The target is a type II toxin-antitoxin system VapC family toxin.

Target sequence: MAVYFLDSSALVKRYVAEIGSAWVVSLFDPTLKNHVFIAAITSVEITAAISRRFRGGSISSTDATTVYYQLRNDIQSEYQVLEITDSIINSGMALAEKYGLRGYDAVQYSCW

Starting binder: SMEEIKENFALFLLTKGEARDAVREEYGDEYRPAAFAFEADEDGNVSFVFHDDGPTYLVVPVDDVDGELEFTVTLKTD

Co-folded model of the target and the binder:
């Protein structure tokens, strides 16, 4: 049993068959009892990614609708959504100061 | 604990760009991992996971050694 945090680049592969999907799908085997966390914004990012694939013609409107429904169910039943709290923000500020990191990528963008 | 998970999440969010750059420095600029995640095992050890095409997994451990943030790139095979 392990804890995974999946960003949108990983999670989208559960819903659209592409390179890496087999590995991503394998994390959700119920016998493994893994815990999967996502950021709150990830649900929006997946929805946008599916919409881009539909508008680009790589998936049908029926398939896109099916994915939206599956995503909503999974958020309610499988994924644990991490809330960005003051403690996470404070830890991020301390790390960015100490190492000169790009806070824009992580704290500002992903925490919105 | 939940606090440890949240702290590791903050570290993951802040350093994933640098971890990706470390993987590209080791394997070349054309490397494009198929998926990006972090993994915490039952002992609380945390690593970034960059999954490439096929059975290959890249693991980038994040260490704070002597006050410096270090990444170790490890190629895994299934």
């Amino acid at each position: 049993m392990a804890v995974y945090f999946l960003d949108s680049s990983a999670l989208v592969k559960r819903y659209v068959a592409e390179i890496g999907s087999a590995w991503v799908v394998s994390l959700f085997d119920p016998t493994l009892k893994n815990h999967v966390f996502i950021a709150a914004i990830t649900s929006v990012e997946i929805t946008a990614a599916i919409s881009r694939r539909f508008r680009g013609g790589s998936i049908s409107s029926t398939d896109a609708t099916t994915v939206y429904y599956q995503l909503r169910n999974d958020i309610q039943s499988e994924y644990q959504v991490l809330e960005i709290t003051d403690s996470i923000i404070n830890s991020g500020m301390a790390l960015a100061e100490k190492y000169g990191l790009r806070g824009y990528d992580a704290v500002q963008y992903s925490c919105w | 604990s939940m606090e440890e998970i949240k702290e590791n999440f903050a570290l993951f969010l802040l350093t994933k760009g640098e971890a990706r750059d470390a993987v590209r420095e080791e394997y070349g600029d054309e490397y494009r991992p198929a998926a990006f995640a972090f993994e915490a095992d039952e002992d609380g050890n945390v690593s970034f996971v960059f999954h490439d095409d096929g059975p290959t997994y890249l693991v980038v451990p994040v260490d704070d050694v002597d006050g410096e943030l270090e990444f170790t790139v490890t190629l895994k095979t299934d």

Every structure and outcome described here is a computed prediction, and none has been measured in an experiment.

Problem: Is K6->D, in the binder's first helix, a mutation I'd regret ordering?

Solution: Probably; predicted binding gets worse. K6 rests against the target's I88, and with aspartate the complex can no longer be modelled with confidence. Lysine's long hydrocarbon stem may cover isoleucine in a way that a short, charged aspartate cannot. The starting design remains the baseline.

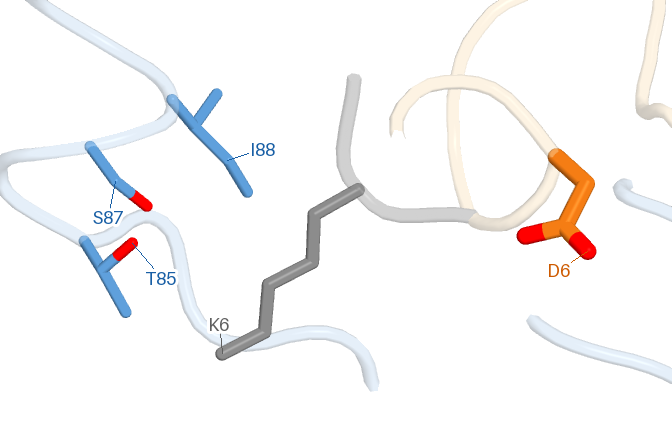
K6->D overlaid on the baseline pose, with the old side chain in gray, the new one in orange and target residues T85, S87 and I88 in blue. These views use one predicted model apiece and draw its polar contacts as dashes; the text counts only contacts that most of the models share.

Problem: Were the binder to carry E3->A in the same helix, how would it fare against the target?

Solution: It is predicted to fare worse than the baseline. E3 has no steady contact with the target, yet the mutant's placement becomes uncertain. The contacts don't explain this loss.

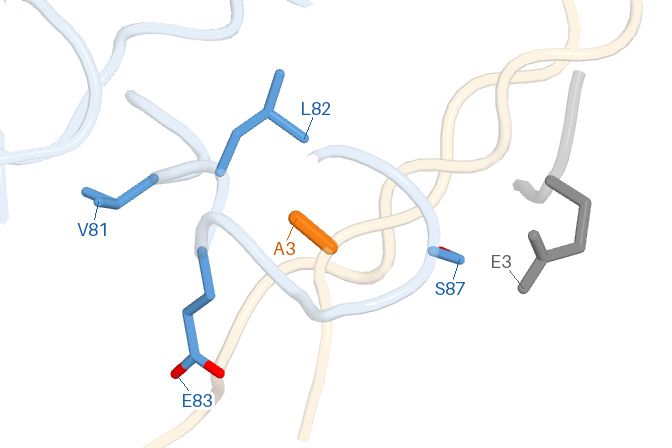
E3->A overlaid on the baseline pose, near target residues L82, E83 and S87.

Problem: Is binding preserved with A37->R, in the binder's first strand?

Solution: No, it's predicted to be reduced. A37 sits against the target's L6, while the mutant finds no reliable binding position. A long, charged arginine is probably a poor fit where a methyl group meets a leucine.

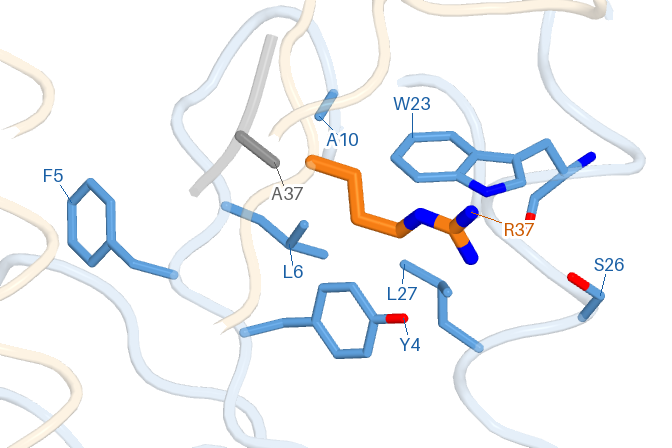
A37->R overlaid on the baseline pose, among target residues Y4, L6, W23 and L27.

Problem: Would I regret ordering L13->R, in the first helix?

Solution: Probably; binding is expected to weaken. L13 has no consistent partner on the target in this baseline, and the mutant's pose is uncertain, so the contacts offer no explanation. A charge may simply be unwelcome on this nonpolar stretch of helix.

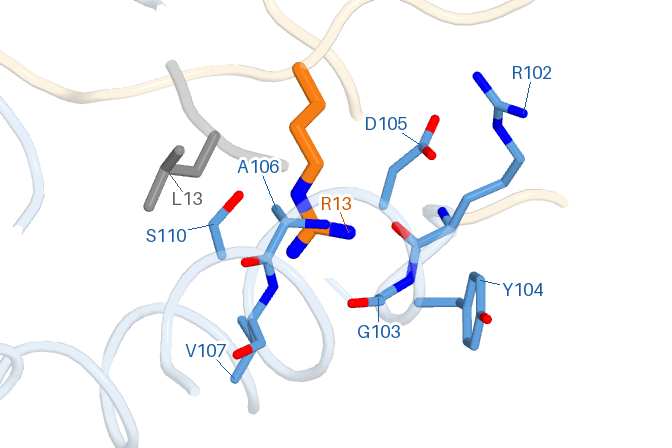
L13->R overlaid on the baseline pose, near target residues R102, Y104 and D105.

Problem: How would a binder carrying A35->L in its first strand compare with the baseline?

Solution: It is predicted to bind worse. A35 nestles among the target's A10, K13 and W23, and no dependable complex emerges with leucine. Both side chains are nonpolar, which points to size as the likely trouble.

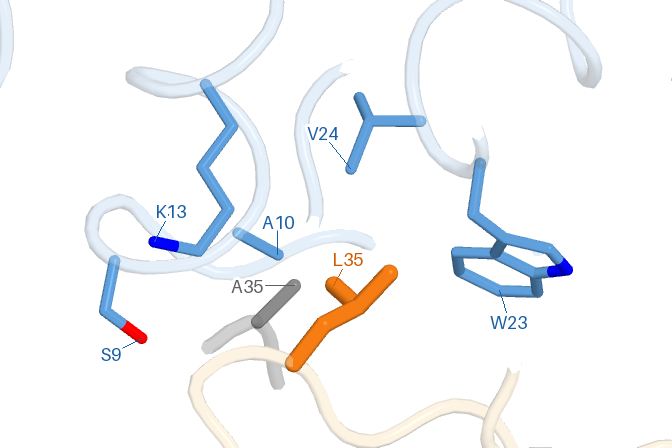
A35->L with target residues A10, K13 and W23.

Problem: Does binding survive F38->S, further along that strand?

Solution: Not fully; predicted binding falls. F38 forms a backbone-to-backbone hydrogen bond with the target's F5 and also packs against it, whereas the mutant cannot be placed with confidence. Serine has the same backbone groups, so the missing aromatic ring is the more plausible cause.

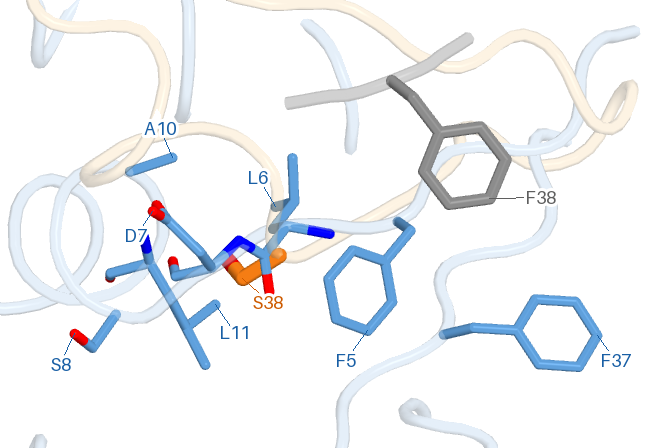
F38->S overlaid on the baseline pose, beside target residues F5, L6 and D7.

Problem: Is F9->N, in the first helix, an order I'd regret?

Solution: Probably; modelled binding gets worse. F9 lies on a hydrophobic patch made of the target's F5, L82 and I84. The mutant has no convincing pose, presumably because a small polar amide covers that greasy surface poorly.

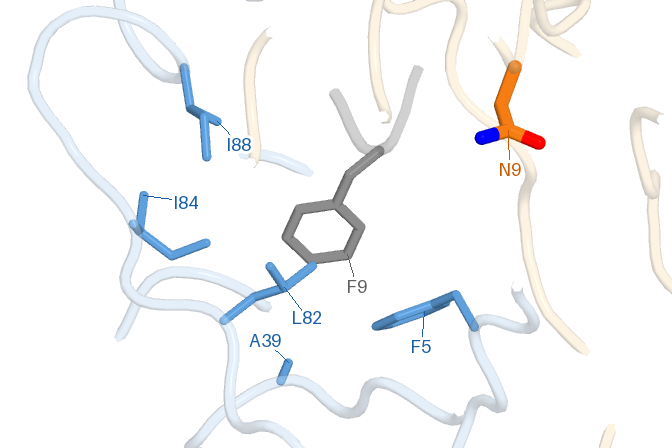
F9->N overlaid on the baseline pose, with target residues F5, L82 and I84.

Problem: Were the binder to carry V46->L in its second strand, how would it fare?

Solution: It is expected to do far better than the baseline. Neither valine nor leucine makes steady contact with the target here. The gains appear in the first helix, where the binder's I5 and N8 now meet the target's F5, and F9 reaches the target's A39. The larger leucine may adjust the binder's internal packing and seat that helix better. This mutant becomes the baseline.

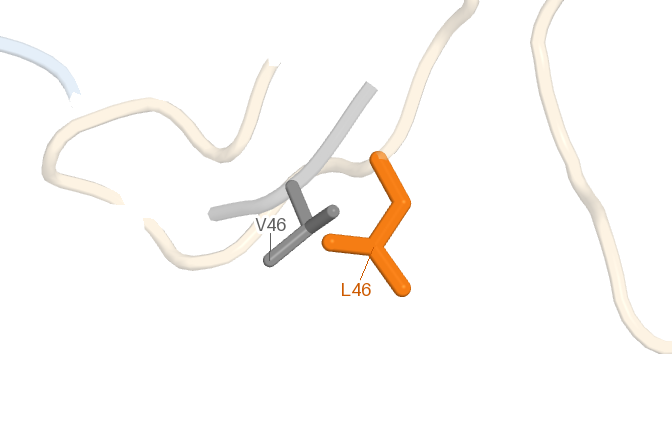
V46->L, with no target residue close enough to be drawn.

Problem: With L46 in place, is binding preserved in the K6->D mutant?

Solution: No, it's predicted to be sharply reduced. K6 still leans on the target's I88 in the baseline, and aspartate again leaves the complex uncertain. A loss in both backgrounds suggests that lysine's reach, its charge or both matter here.

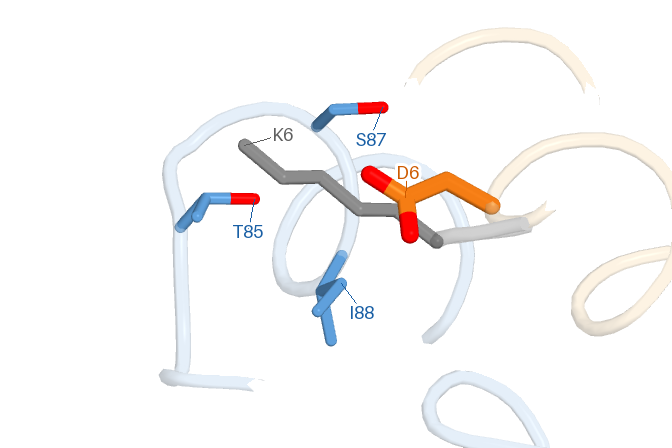
K6->D near target residues T85, S87 and I88.

Problem: Would I regret ordering E18->R, a charge reversal in the first helix?

Solution: No, it improves predicted binding. E18 has no steady target contact in this baseline, and arginine only grazes the target's L101. Elsewhere, the binder's P33 gains a backbone hydrogen bond to target K13 and packing with target I19, binder A35 meets target G20, and binder D53 leaves I19.

A positive charge may suit the neighborhood of the target's D105, although no salt bridge is seen. R18 joins L46 in the baseline.

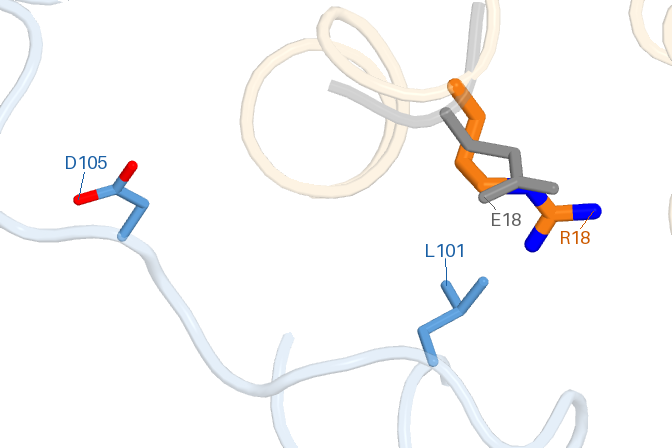
E18->R with target residues L101 and D105.

Problem: How would the binder fare with A35->Y in its first strand?

Solution: Worse than the baseline, according to the prediction. Alanine touches the target's K13, G20 and W23; tyrosine keeps K13 and W23, gives up G20 and reaches S9, A10 and V24. The first helix picks up contacts, including a hydrogen bond from binder K6 to target S87, but binder P33 loses its hold on target K13 and I19. As with leucine, extra bulk seems to disturb a close fit, so alanine stays.

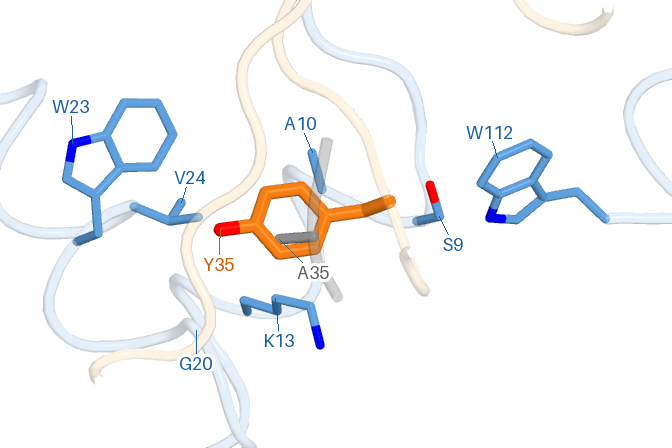
A35->Y with the baseline binder overlaid on the mutant's pose, among target residues S9, A10, K13, G20, W23 and V24.

Problem: Is binding preserved with E68->V, in the fifth strand?

Solution: Yes, it's essentially preserved in the prediction. Glutamate and valine both just brush the target's Y99, which suggests that little depends on this side chain. The binder's L14 loses contact with target G103 and Y104 at no apparent cost. The baseline keeps E68.

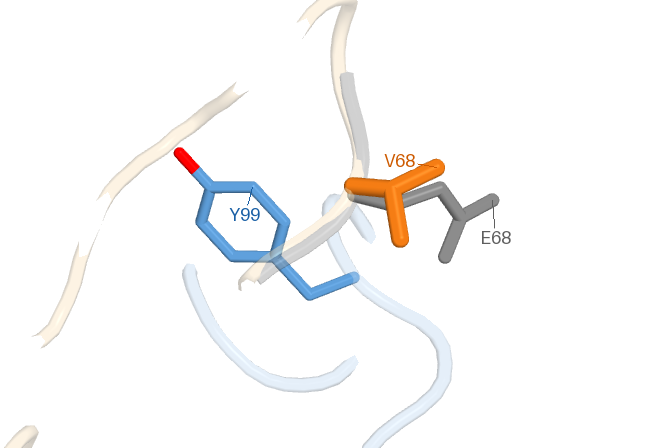
E68->V beside the target's Y99.

Problem: Is E39->V, in the first strand, something I'd regret ordering?

Solution: Not really; predicted binding is about the same. E39 both hydrogen-bonds to the target's Y4 and lies against it. Valine keeps only the packing, and binder L14 slips off target G103. The hydrogen bond may be dispensable, or valine's preference for strands may offset its loss. The mutation is not carried forward.

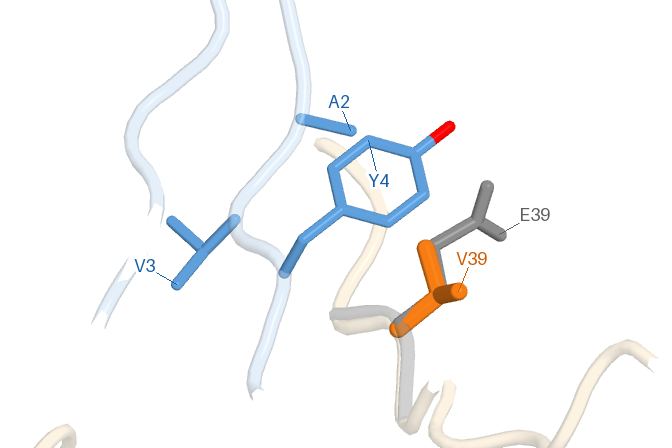
E39->V with target residues A2, V3 and Y4.

Problem: Were the first helix to carry R20->E, how would the binder fare?

Solution: It is predicted to fare far worse than the baseline. R20 lies against the target's W112, while glutamate finds no lasting partner. Arginine's long stem and flat, positive tip suit a tryptophan ring, and a shorter, negative side chain probably cannot stand in.

The binder's F12 also loses target D7, and its L14 loses target G103 and Y104. New contacts from binder A34 to target K13 and I19, and from binder F36 to target D7, apparently fail to compensate.

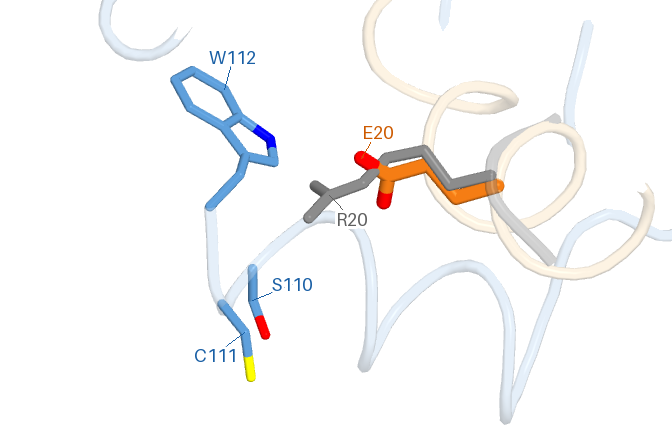
R20->E near target residues S110, C111 and W112.

Problem: Does binding hold up with L13->K, also in the first helix?

Solution: No, it's predicted to drop steeply. In this baseline L13 presses against the target's Y104, whereas lysine meets the target's Y109 and W112 instead. Binder I5 loses target V3 and binder L14 loses target G103 and Y104, though the binder's R18 and A34 gain contacts. Together with the earlier arginine mutant, this suggests that position 13 favors a hydrophobic side chain over a long, positive one.

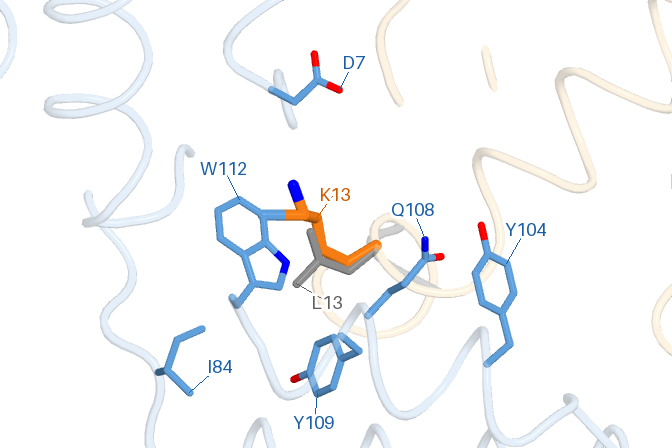
L13->K among target residues Y104, Y109 and W112.

Problem: Would I be sorry to have ordered E7->N, earlier in that helix?

Solution: Not really; computed binding barely moves. E7 rests on the target's S91, and asparagine lightly touches both S91 and L95. Binder T15 gains target L101, while binder L14 loses target G103 and Y104. The negative charge appears unnecessary, but the baseline stays as it is.

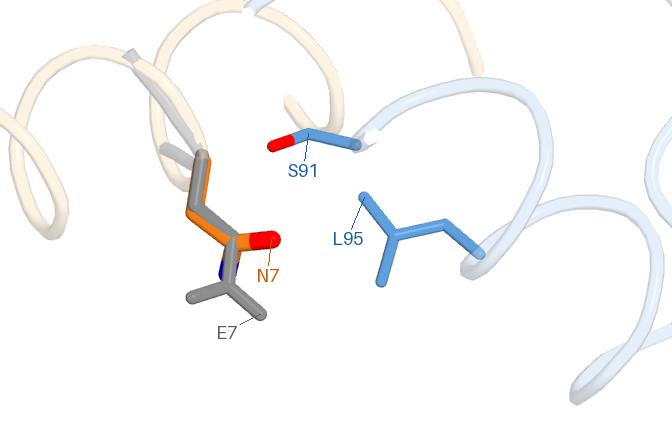
E7->N beside target residues S91 and L95.

Problem: How would a binder with E3->D, near the start of the helix, compare with the baseline?

Solution: It is expected to be on par with the baseline. Neither acid holds a steady contact with the target. Binder F9 gains target I84, while binder L14 loses target G103 and Y104 and binder R20 loses target W112. Since alanine fared worse here, the negative charge may help indirectly, though that mutation was made in a different background. E3 is retained.

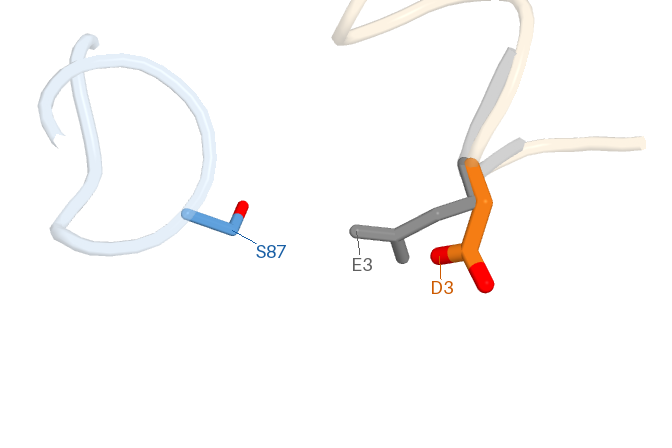
E3->D near the target's S87.

The best design overall carries V46->L and E18->R. It is predicted to bind far better than the starting binder, with a confidently modelled interface.

Final binder: SMEEIKENFALFLLTKGRARDAVREEYGDEYRPAAFAFEADEDGNLSFVFHDDGPTYLVVPVDDVDGELEFTVTLKTD

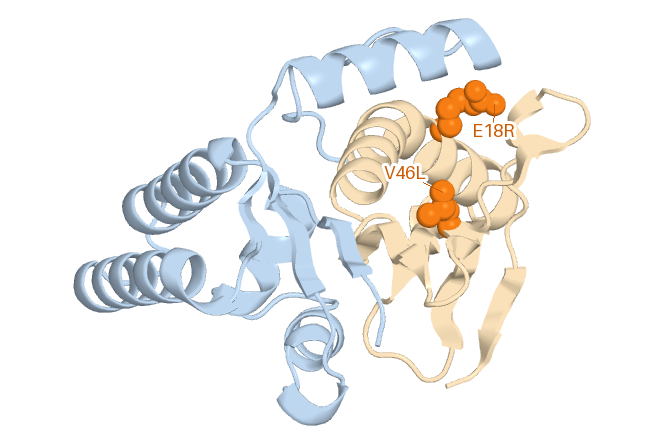
The whole final complex, with the target in pale blue, the binder in pale orange and the side chains from V46->L and E18->R as orange spheres.

The predictions favor a binder that holds this target with both a strand and a helix. On the strand, the binder's F38 and A40 pair with the backbone of the target's F5 and V3. Position 38 does better with an aromatic ring than with serine, and positions 35 and 37, beside the target's W23, do best as alanine among the residues tried.

On the helix, the predictions favor a large hydrophobic residue at position 9 for the target's F5 and L82 patch, and leucine at 13 against the target's Y104. Long, positive side chains suit position 6, by target I88, and position 20, by target W112. Leucine at 46 and arginine at 18 help despite little or no direct contact, while positions 7, 39 and 68 tolerate the uncharged replacements tried.

For predicted binding, the changes to avoid in the binder are bulk at 35 or 37, small polar residues at 9 or 38, positive charge at 13, acids at 6 or 20, and alanine in place of the acid at 3.